Interviewer: This site on a BLUF domain-containing protein mixes oily side chains with charged ones, so a nanobody has to bury the first kind without stranding the second. Here are the sequences, each numbered sequentially rather than by an antibody scheme.

Target: MFLVRLIYTSQVTGEFSKDDIEQIISSAKENNRRAGITGLLCFNRKYFLQVLEGTRTQVNALYHHILQDSRHTQVILLSYHEITQREFDQWHMAYVPEAGLRSEVCQRYSGSKEFNPLLMLGDSCLKLLLELRGAVPQATL

Starting binder: DVQLQASGGGSVQAGGSLRLSCVASQNIAFFVSVGWYRQVPGSQRERVALIFMGETDYAGSVEGRFTISRDNAKNSIYLQMNNLKPEDSAVYYCRATNAPDYWGQGTQVTVSS

In silico complex, binder last:
């Protein structure tokens, strides 16, 4: 079964409660493990940007659930490709919070210092995500 | 790898103050959340204070008395504990979360009447 990579952006609809956030992190990690999905979620107070890698069936099933999630709106698919290898294979889900979305990094991949995936090409979002994966804290071994 | 070193515990009389510190071996700006938990023997750890996306949250029993803060430049997380009560006596653990959870080794706080 071959691999796909899906990148989407969305807009945050409100402030997450602490319980919602812990549930999201815990559920995403376990669900992605079961489905063989790996990825990275970048976010600030306005936008989500997420990359998902896995089998066609499992990634599409997850994306359908993401579309139904009321904690964001205006979900836009930025790219969807068949891939020959994973690039985000270290985590079932890792995160880059706002502090990691510095203006100089954002400006490298768009004409803006602001993190706004809606103003970026899908390929630029991929390049941004590839750079940011190196900033995620990792366990040894 | 990520290591969290907690310190600042000790013994204090009721009404006193302590400041807990937690130093991370990696940049704490890239953790989704950071926080402090506490545990008394025979009980589960309970959340005391949390920072997520610039927002703070406190357990009801410590609200108004404890203040969590972070200093990303020093890779440090703090808990200022004021007006301490005997029921605040516990081992306090710092926590940082991204893909996995990372925990400090704990620091003992003992509040006497």
């Amino acid at each position: 079964m071959f691999l796909v990579r899906l990148i989407y952006t969305s807009q945050v609809t409100g402030e997450f409660s602490k319980d919602d956030i812990e549930q999201i992190i815990s559920s995403a990690k376990e669900n992605n493990r079961r489905a063989g999905i790996t990825g990275l979620l970048c976010f600030n107070r306005k936008y989500f940007l997420q990359v998902l890698e896995g089998t066609r069936t499992q990634v599409n099933a997850l994306y359908h659930h993401i579309l139904q999630d009321s904690r964001h709106t205006q979900v836009i698919l930025l790219s969807y490709h068949e891939i020959t290898q994973r690039e985000f294979d270290q985590w079932h889900m890792a995160y880059v919070p706002e502090a990691g979305l510095r203006s100089e990094v954002c400006q490298r991949y768009s004409g803006s210092k602001e993190f706004n995936p809606l103003l970026m090409l899908g390929d630029s979002c991929l390049k941004l995500l590839l750079e940011l994966r190196g900033a995620v804290p990792q366990a040894t071994l | 790898d990520v290591q969290l070193q907690a310190s600042g515990g000790g013994s204090v009389q009721a009404g006193g103050s302590l400041r807990l510190s937690c130093v991370a071996s990696q940049n704490i700006a890239f953790f989704v959340s950071v926080g402090w938990y506490r545990q008394v023997p025979g009980s589960q750890r309970e959340r005391v204070a949390l920072i997520f996306m610039g927002e703070t949250d406190y357990a009801g029993s410590v609200e108004g008395r404890f203040t969590i803060s972070r200093d990303n430049a020093k890779n440090s997380i703090y808990l200022q504990m004021n007006n301490l009560k005997p029921e605040d006596s516990a081992v306090y653990y710092c926590r940082a979360t991204n893909a996995p959870d990372y925990w400090g080794q704990g620091t003992q706080v003992t509040v006497s009447s």

Designer: All structures and binding effects here are model predictions, and experiments might show something different. Each trial compares one binder mutation with the baseline, the best design so far.

Interviewer: Does A29→L, in CDR1, weaken the interaction?

Designer: Yes, it is predicted to. The alanine only grazes target P97 and A99. Leucine rests against target A99, but that contact doesn't explain the decline.

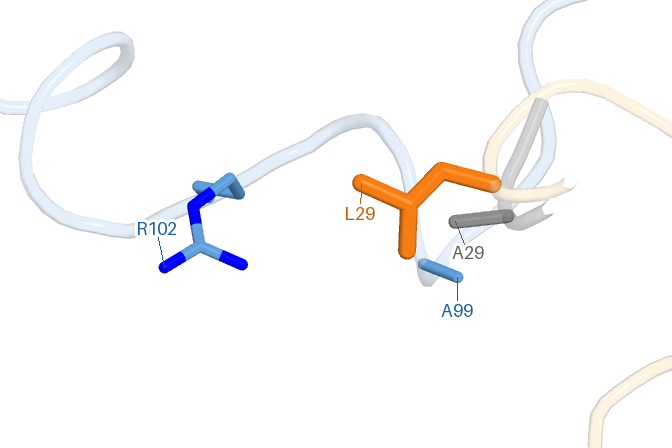
A29→L near target A99 and R102, with the old side chain gray, the new one orange and target residues blue. The close-ups each come from a single predicted structure, whose polar contacts are dashed; a bond that most other predictions lack is treated as absent in the text.

Interviewer: Should I prioritize M53→I, in CDR2?

Designer: No, predicted binding falls. Methionine lies against target F43 and R45, and its backbone hydrogen-bonds to R45. Isoleucine keeps only F43, perhaps because it is shorter and branched.

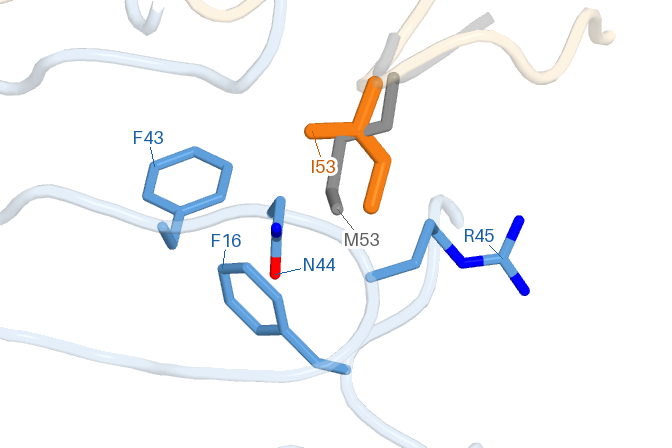
M53→I near target F16, F43, N44 and R45.

Interviewer: Would M53→L bind less well than the baseline?

Designer: Yes, in the model. Leucine also keeps F43 and loses R45, and binder Y37 loses its hydrogen bond to target E22. Both replacements suggest that methionine's flexible reach matters more than oiliness alone.

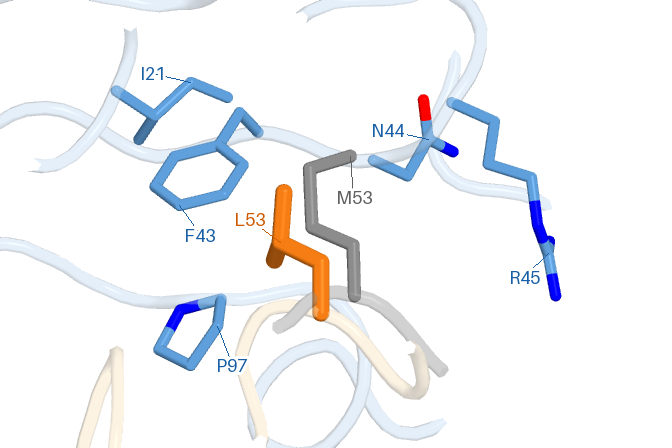
M53→L near target F43, N44 and R45.

Interviewer: Imagine only A99→G, in CDR3. How would affinity compare?

Designer: Predicted affinity is lower. The backbone hydrogen bond to target K29 survives, but the methyl group that touches target W91 and A94 is gone. Binder P100 picks up W91, apparently without making up the loss.

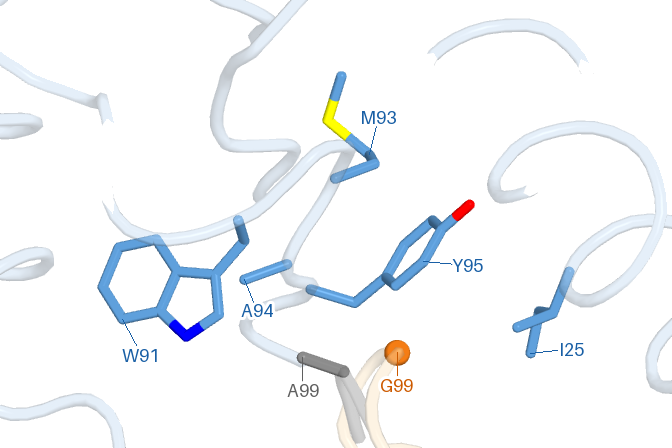
A99→G near target W91, M93, A94 and Y95.

Interviewer: Does F31→N, in CDR1, weaken or strengthen the association?

Designer: It weakens it greatly in the prediction. Phenylalanine sits against target P137, and aromatic rings pair well with proline. A small polar amide probably cannot substitute, though the variant has no reliable placement to inspect.

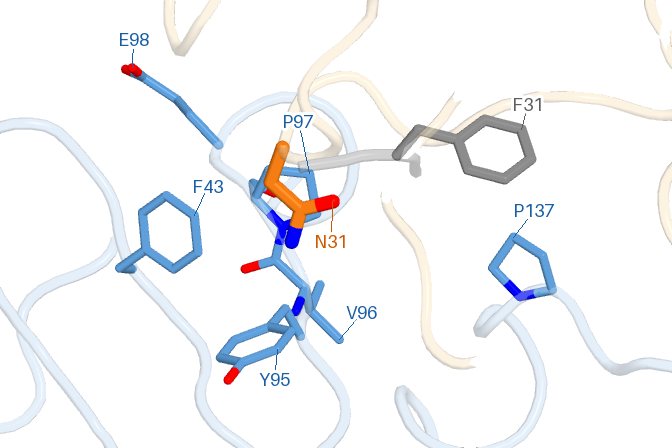
F31→N, overlaid on the baseline's pose, near target Y95, V96, P97 and P137.

Interviewer: N98→V in CDR3: good idea or bad idea for binding?

Designer: Bad idea, as predicted binding drops sharply. Asparagine lies against target Y95 and hydrogen-bonds to its backbone. Valine's side chain cannot make that bond, a plausible cause, but the model cannot place this variant with confidence.

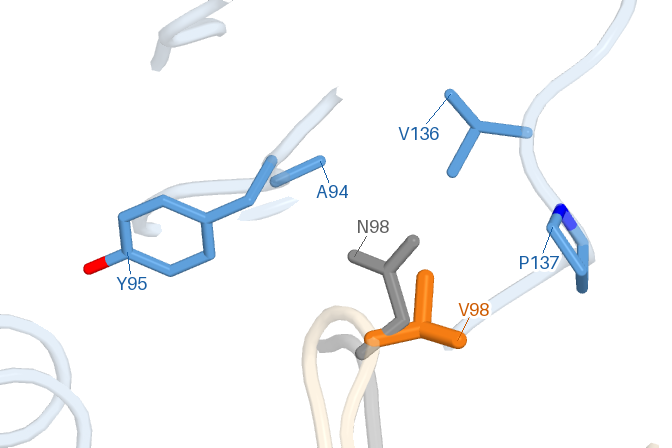
N98→V near target A94, Y95, V136 and P137.

Interviewer: Does E55→R, in CDR2, weaken the interaction?

Designer: No, the modelled interaction is essentially unaffected. Glutamate forms a salt bridge with target R45, whereas arginine just brushes target G14 and F16. That bridge seems to contribute little.

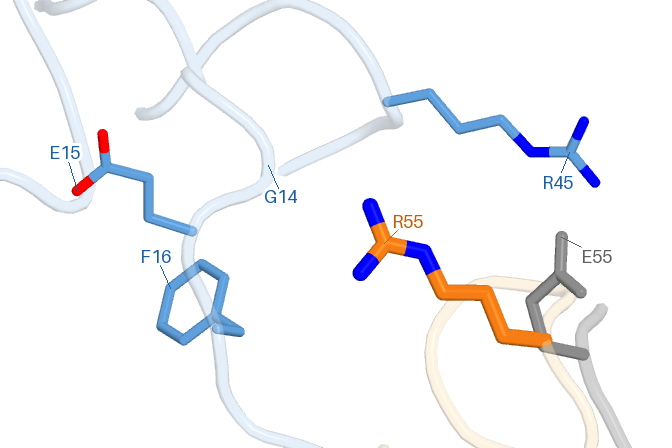
E55→R near target G14, E15, F16 and R45.

Interviewer: Should I prioritize F52→R, also in CDR2?

Designer: No, binding is expected to fall. Phenylalanine covers target I21, a hydrophobic helix residue that probably suits a ring better than a charge. Where the arginine variant sits is uncertain.

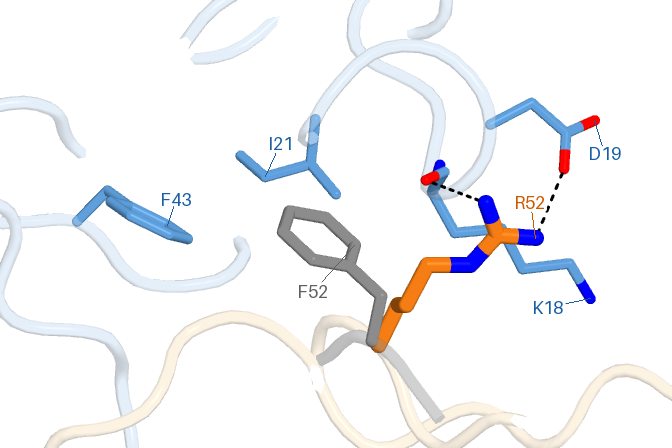
F52→R near target K18, D19, I21 and F43.

Interviewer: Would P100→Y, in CDR3, bind less well than the baseline?

Designer: No, it is predicted to bind better, and it becomes the baseline. Proline hardly reaches target K29, while tyrosine settles against target W91, likely a favorable aromatic pairing. Binder N98 also gains target P137, and binder F30 trades target V96 for target A99.

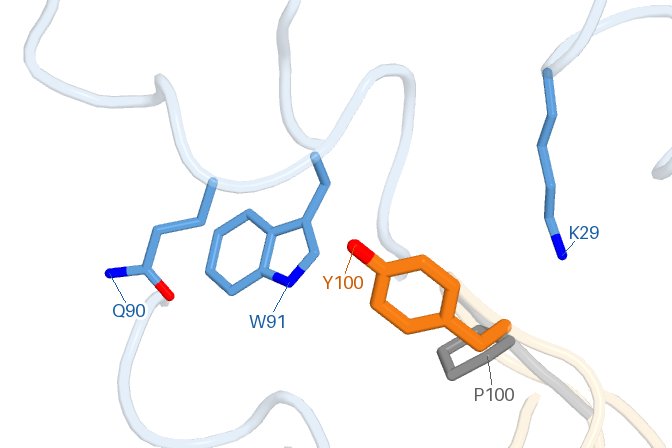
P100→Y near target K29, Q90 and W91.

Interviewer: Suppose the only difference from that baseline is Y102→E, in CDR3. How does affinity compare?

Designer: Computed affinity is lower. Tyrosine skims target P137, Q138 and A139, while glutamate hydrogen-bonds to target T140, including its backbone. Those bonds don't explain the decline, though stripping water from a charge can cost more than such bonds return.

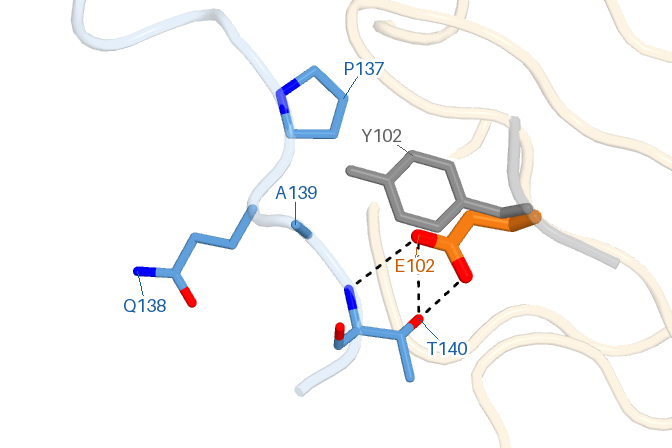
Y102→E near target P137, Q138, A139 and T140.

Interviewer: Does F30→L, in CDR1, weaken or strengthen the association?

Designer: It strengthens the predicted association and joins Y100 in the baseline. Phenylalanine touches target A99, G100 and P137, and leucine keeps only P137. Binder F52 gains target I25, while binder Q26 loses P137. The smaller side chain may let the binder seat better, but the contacts don't settle it.

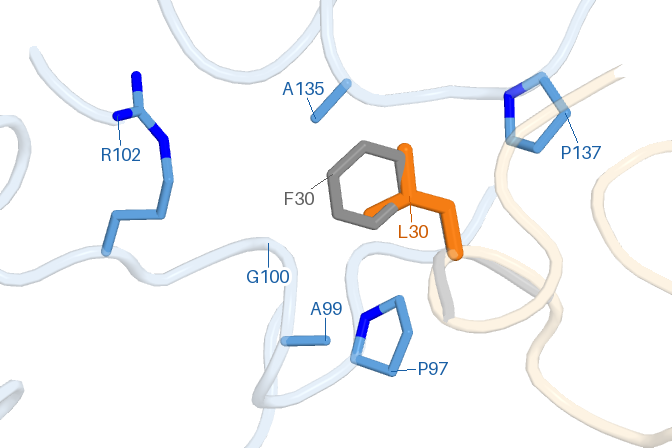
F30→L near target A99, G100 and P137.

Interviewer: And T97→F in CDR3, good idea or bad?

Designer: Bad, with a large predicted drop. Threonine is now only lightly in contact with target I25 and K29. Phenylalanine presses on I25, binder S33 gains a hydrogen bond to target E22, and binder Q26 regains target P137. But binder R47 loses its salt bridge to E22, and binder Y37 and F52 lose their packing on E22 and I25 respectively. The ring may be wedging its neighbors off this helix.

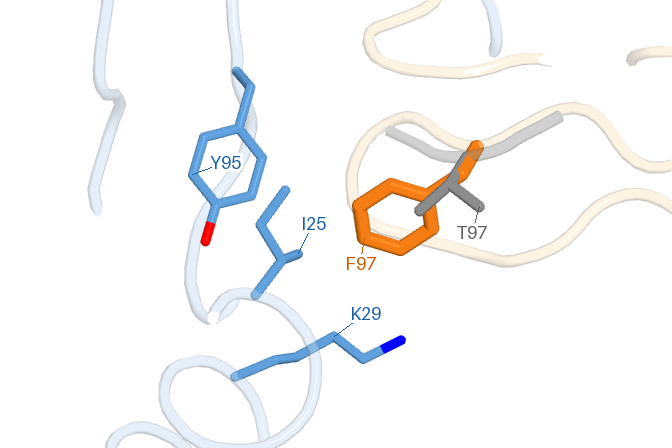
T97→F near target I25, K29 and Y95.

Interviewer: Does Y100→L weaken the interaction?

Designer: Yes, according to the model, so tyrosine stays. Leucine gives up target W91 and only grazes target K29 and Q138. Tyrosine outdoes both proline and leucine, which suggests that this spot rewards a ring long enough to reach the tryptophan.

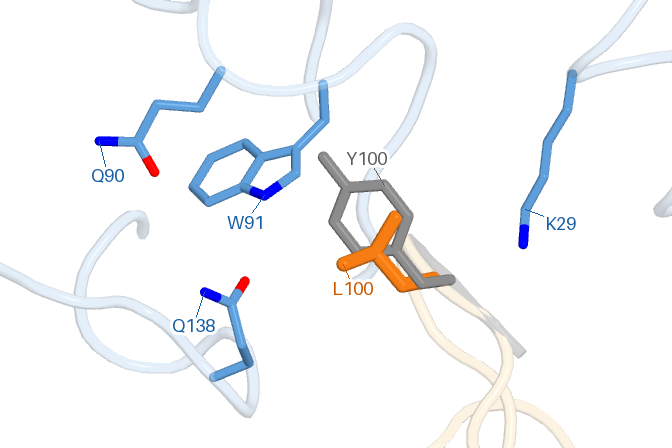
Y100→L near target K29, Q90, W91 and Q138.

Interviewer: Should I prioritize S33→F, in CDR1?

Designer: Yes, predicted binding rises, and it enters the baseline. Serine scarcely meets target I25, whereas phenylalanine spreads across target I21, E22 and I25, probably filling spare room over the helix. Binder M53 gains packing on target R45, although binder V32 loses target F43 and binder F52 loses I25. Unlike F97, this ring reaches I25 without costing the R47 salt bridge.

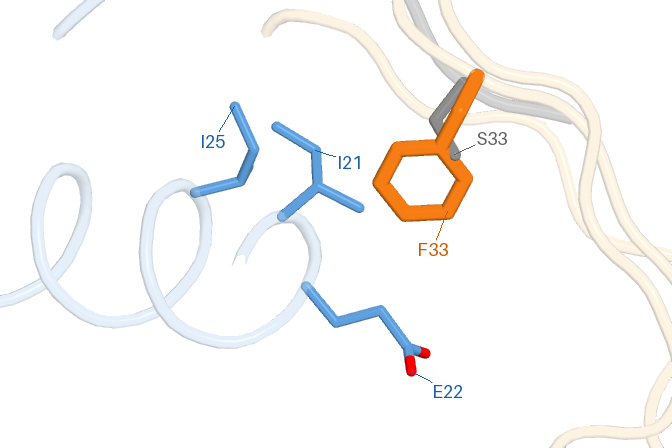
S33→F near target I21, E22 and I25.

Interviewer: Would D101→Y, in CDR3, bind less well than the baseline?

Designer: No, about as well in the model, so aspartate stays. Tyrosine replaces a salt bridge to target K29 with packing on that lysine. Binder L30, V32 and F33 gain target A135, F43 and K18 respectively. Meanwhile binder Y37 and R95 lose their polar bonds to target E22, and binder A99 loses its hydrogen bond to K29. The gains and losses seem to cancel.

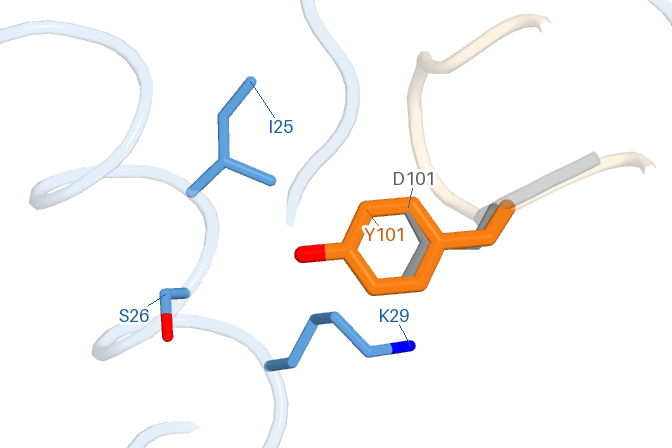
D101→Y near target I25, S26 and K29.

Interviewer: Which design comes out best overall?

Designer: The one carrying P100→Y, F30→L and S33→F. It is predicted to bind far better than the start, with a confidently modelled interface.

Its sequence is: DVQLQASGGGSVQAGGSLRLSCVASQNIALFVFVGWYRQVPGSQRERVALIFMGETDYAGSVEGRFTISRDNAKNSIYLQMNNLKPEDSAVYYCRATNAYDYWGQGTQVTVSS

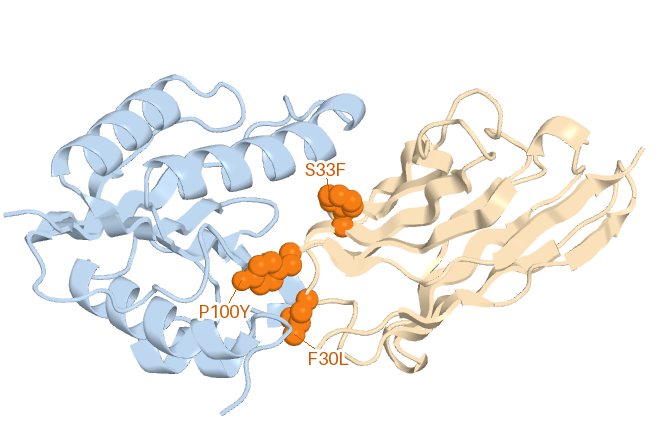
The final complex, with the target pale blue, the binder pale orange and the side chains that differ from the start as orange spheres.

Interviewer: So what does this target want from a binder?

Designer: The predictions favor aromatic rings in particular places: binder F33 and F52 over the helix bearing target I21, binder F31 on target P137, and binder Y100 on target W91. They prefer leucine to phenylalanine at binder position 30, and flexible methionine at 53, against target F43 and R45. In CDR3, they favor N98 bonding to the backbone of target Y95, and A99 tucked against target W91 and A94.

Around that core, binder Y37, R47 and R95 give target E22 polar partners, although none is tested directly. The salt bridges from binder positions 55 and 101 look negotiable. The predictions argue against extra bulk at binder positions 29 and 97, arginine at 52, glutamate at 102, and any added contact that displaces its neighbors from the target's helix.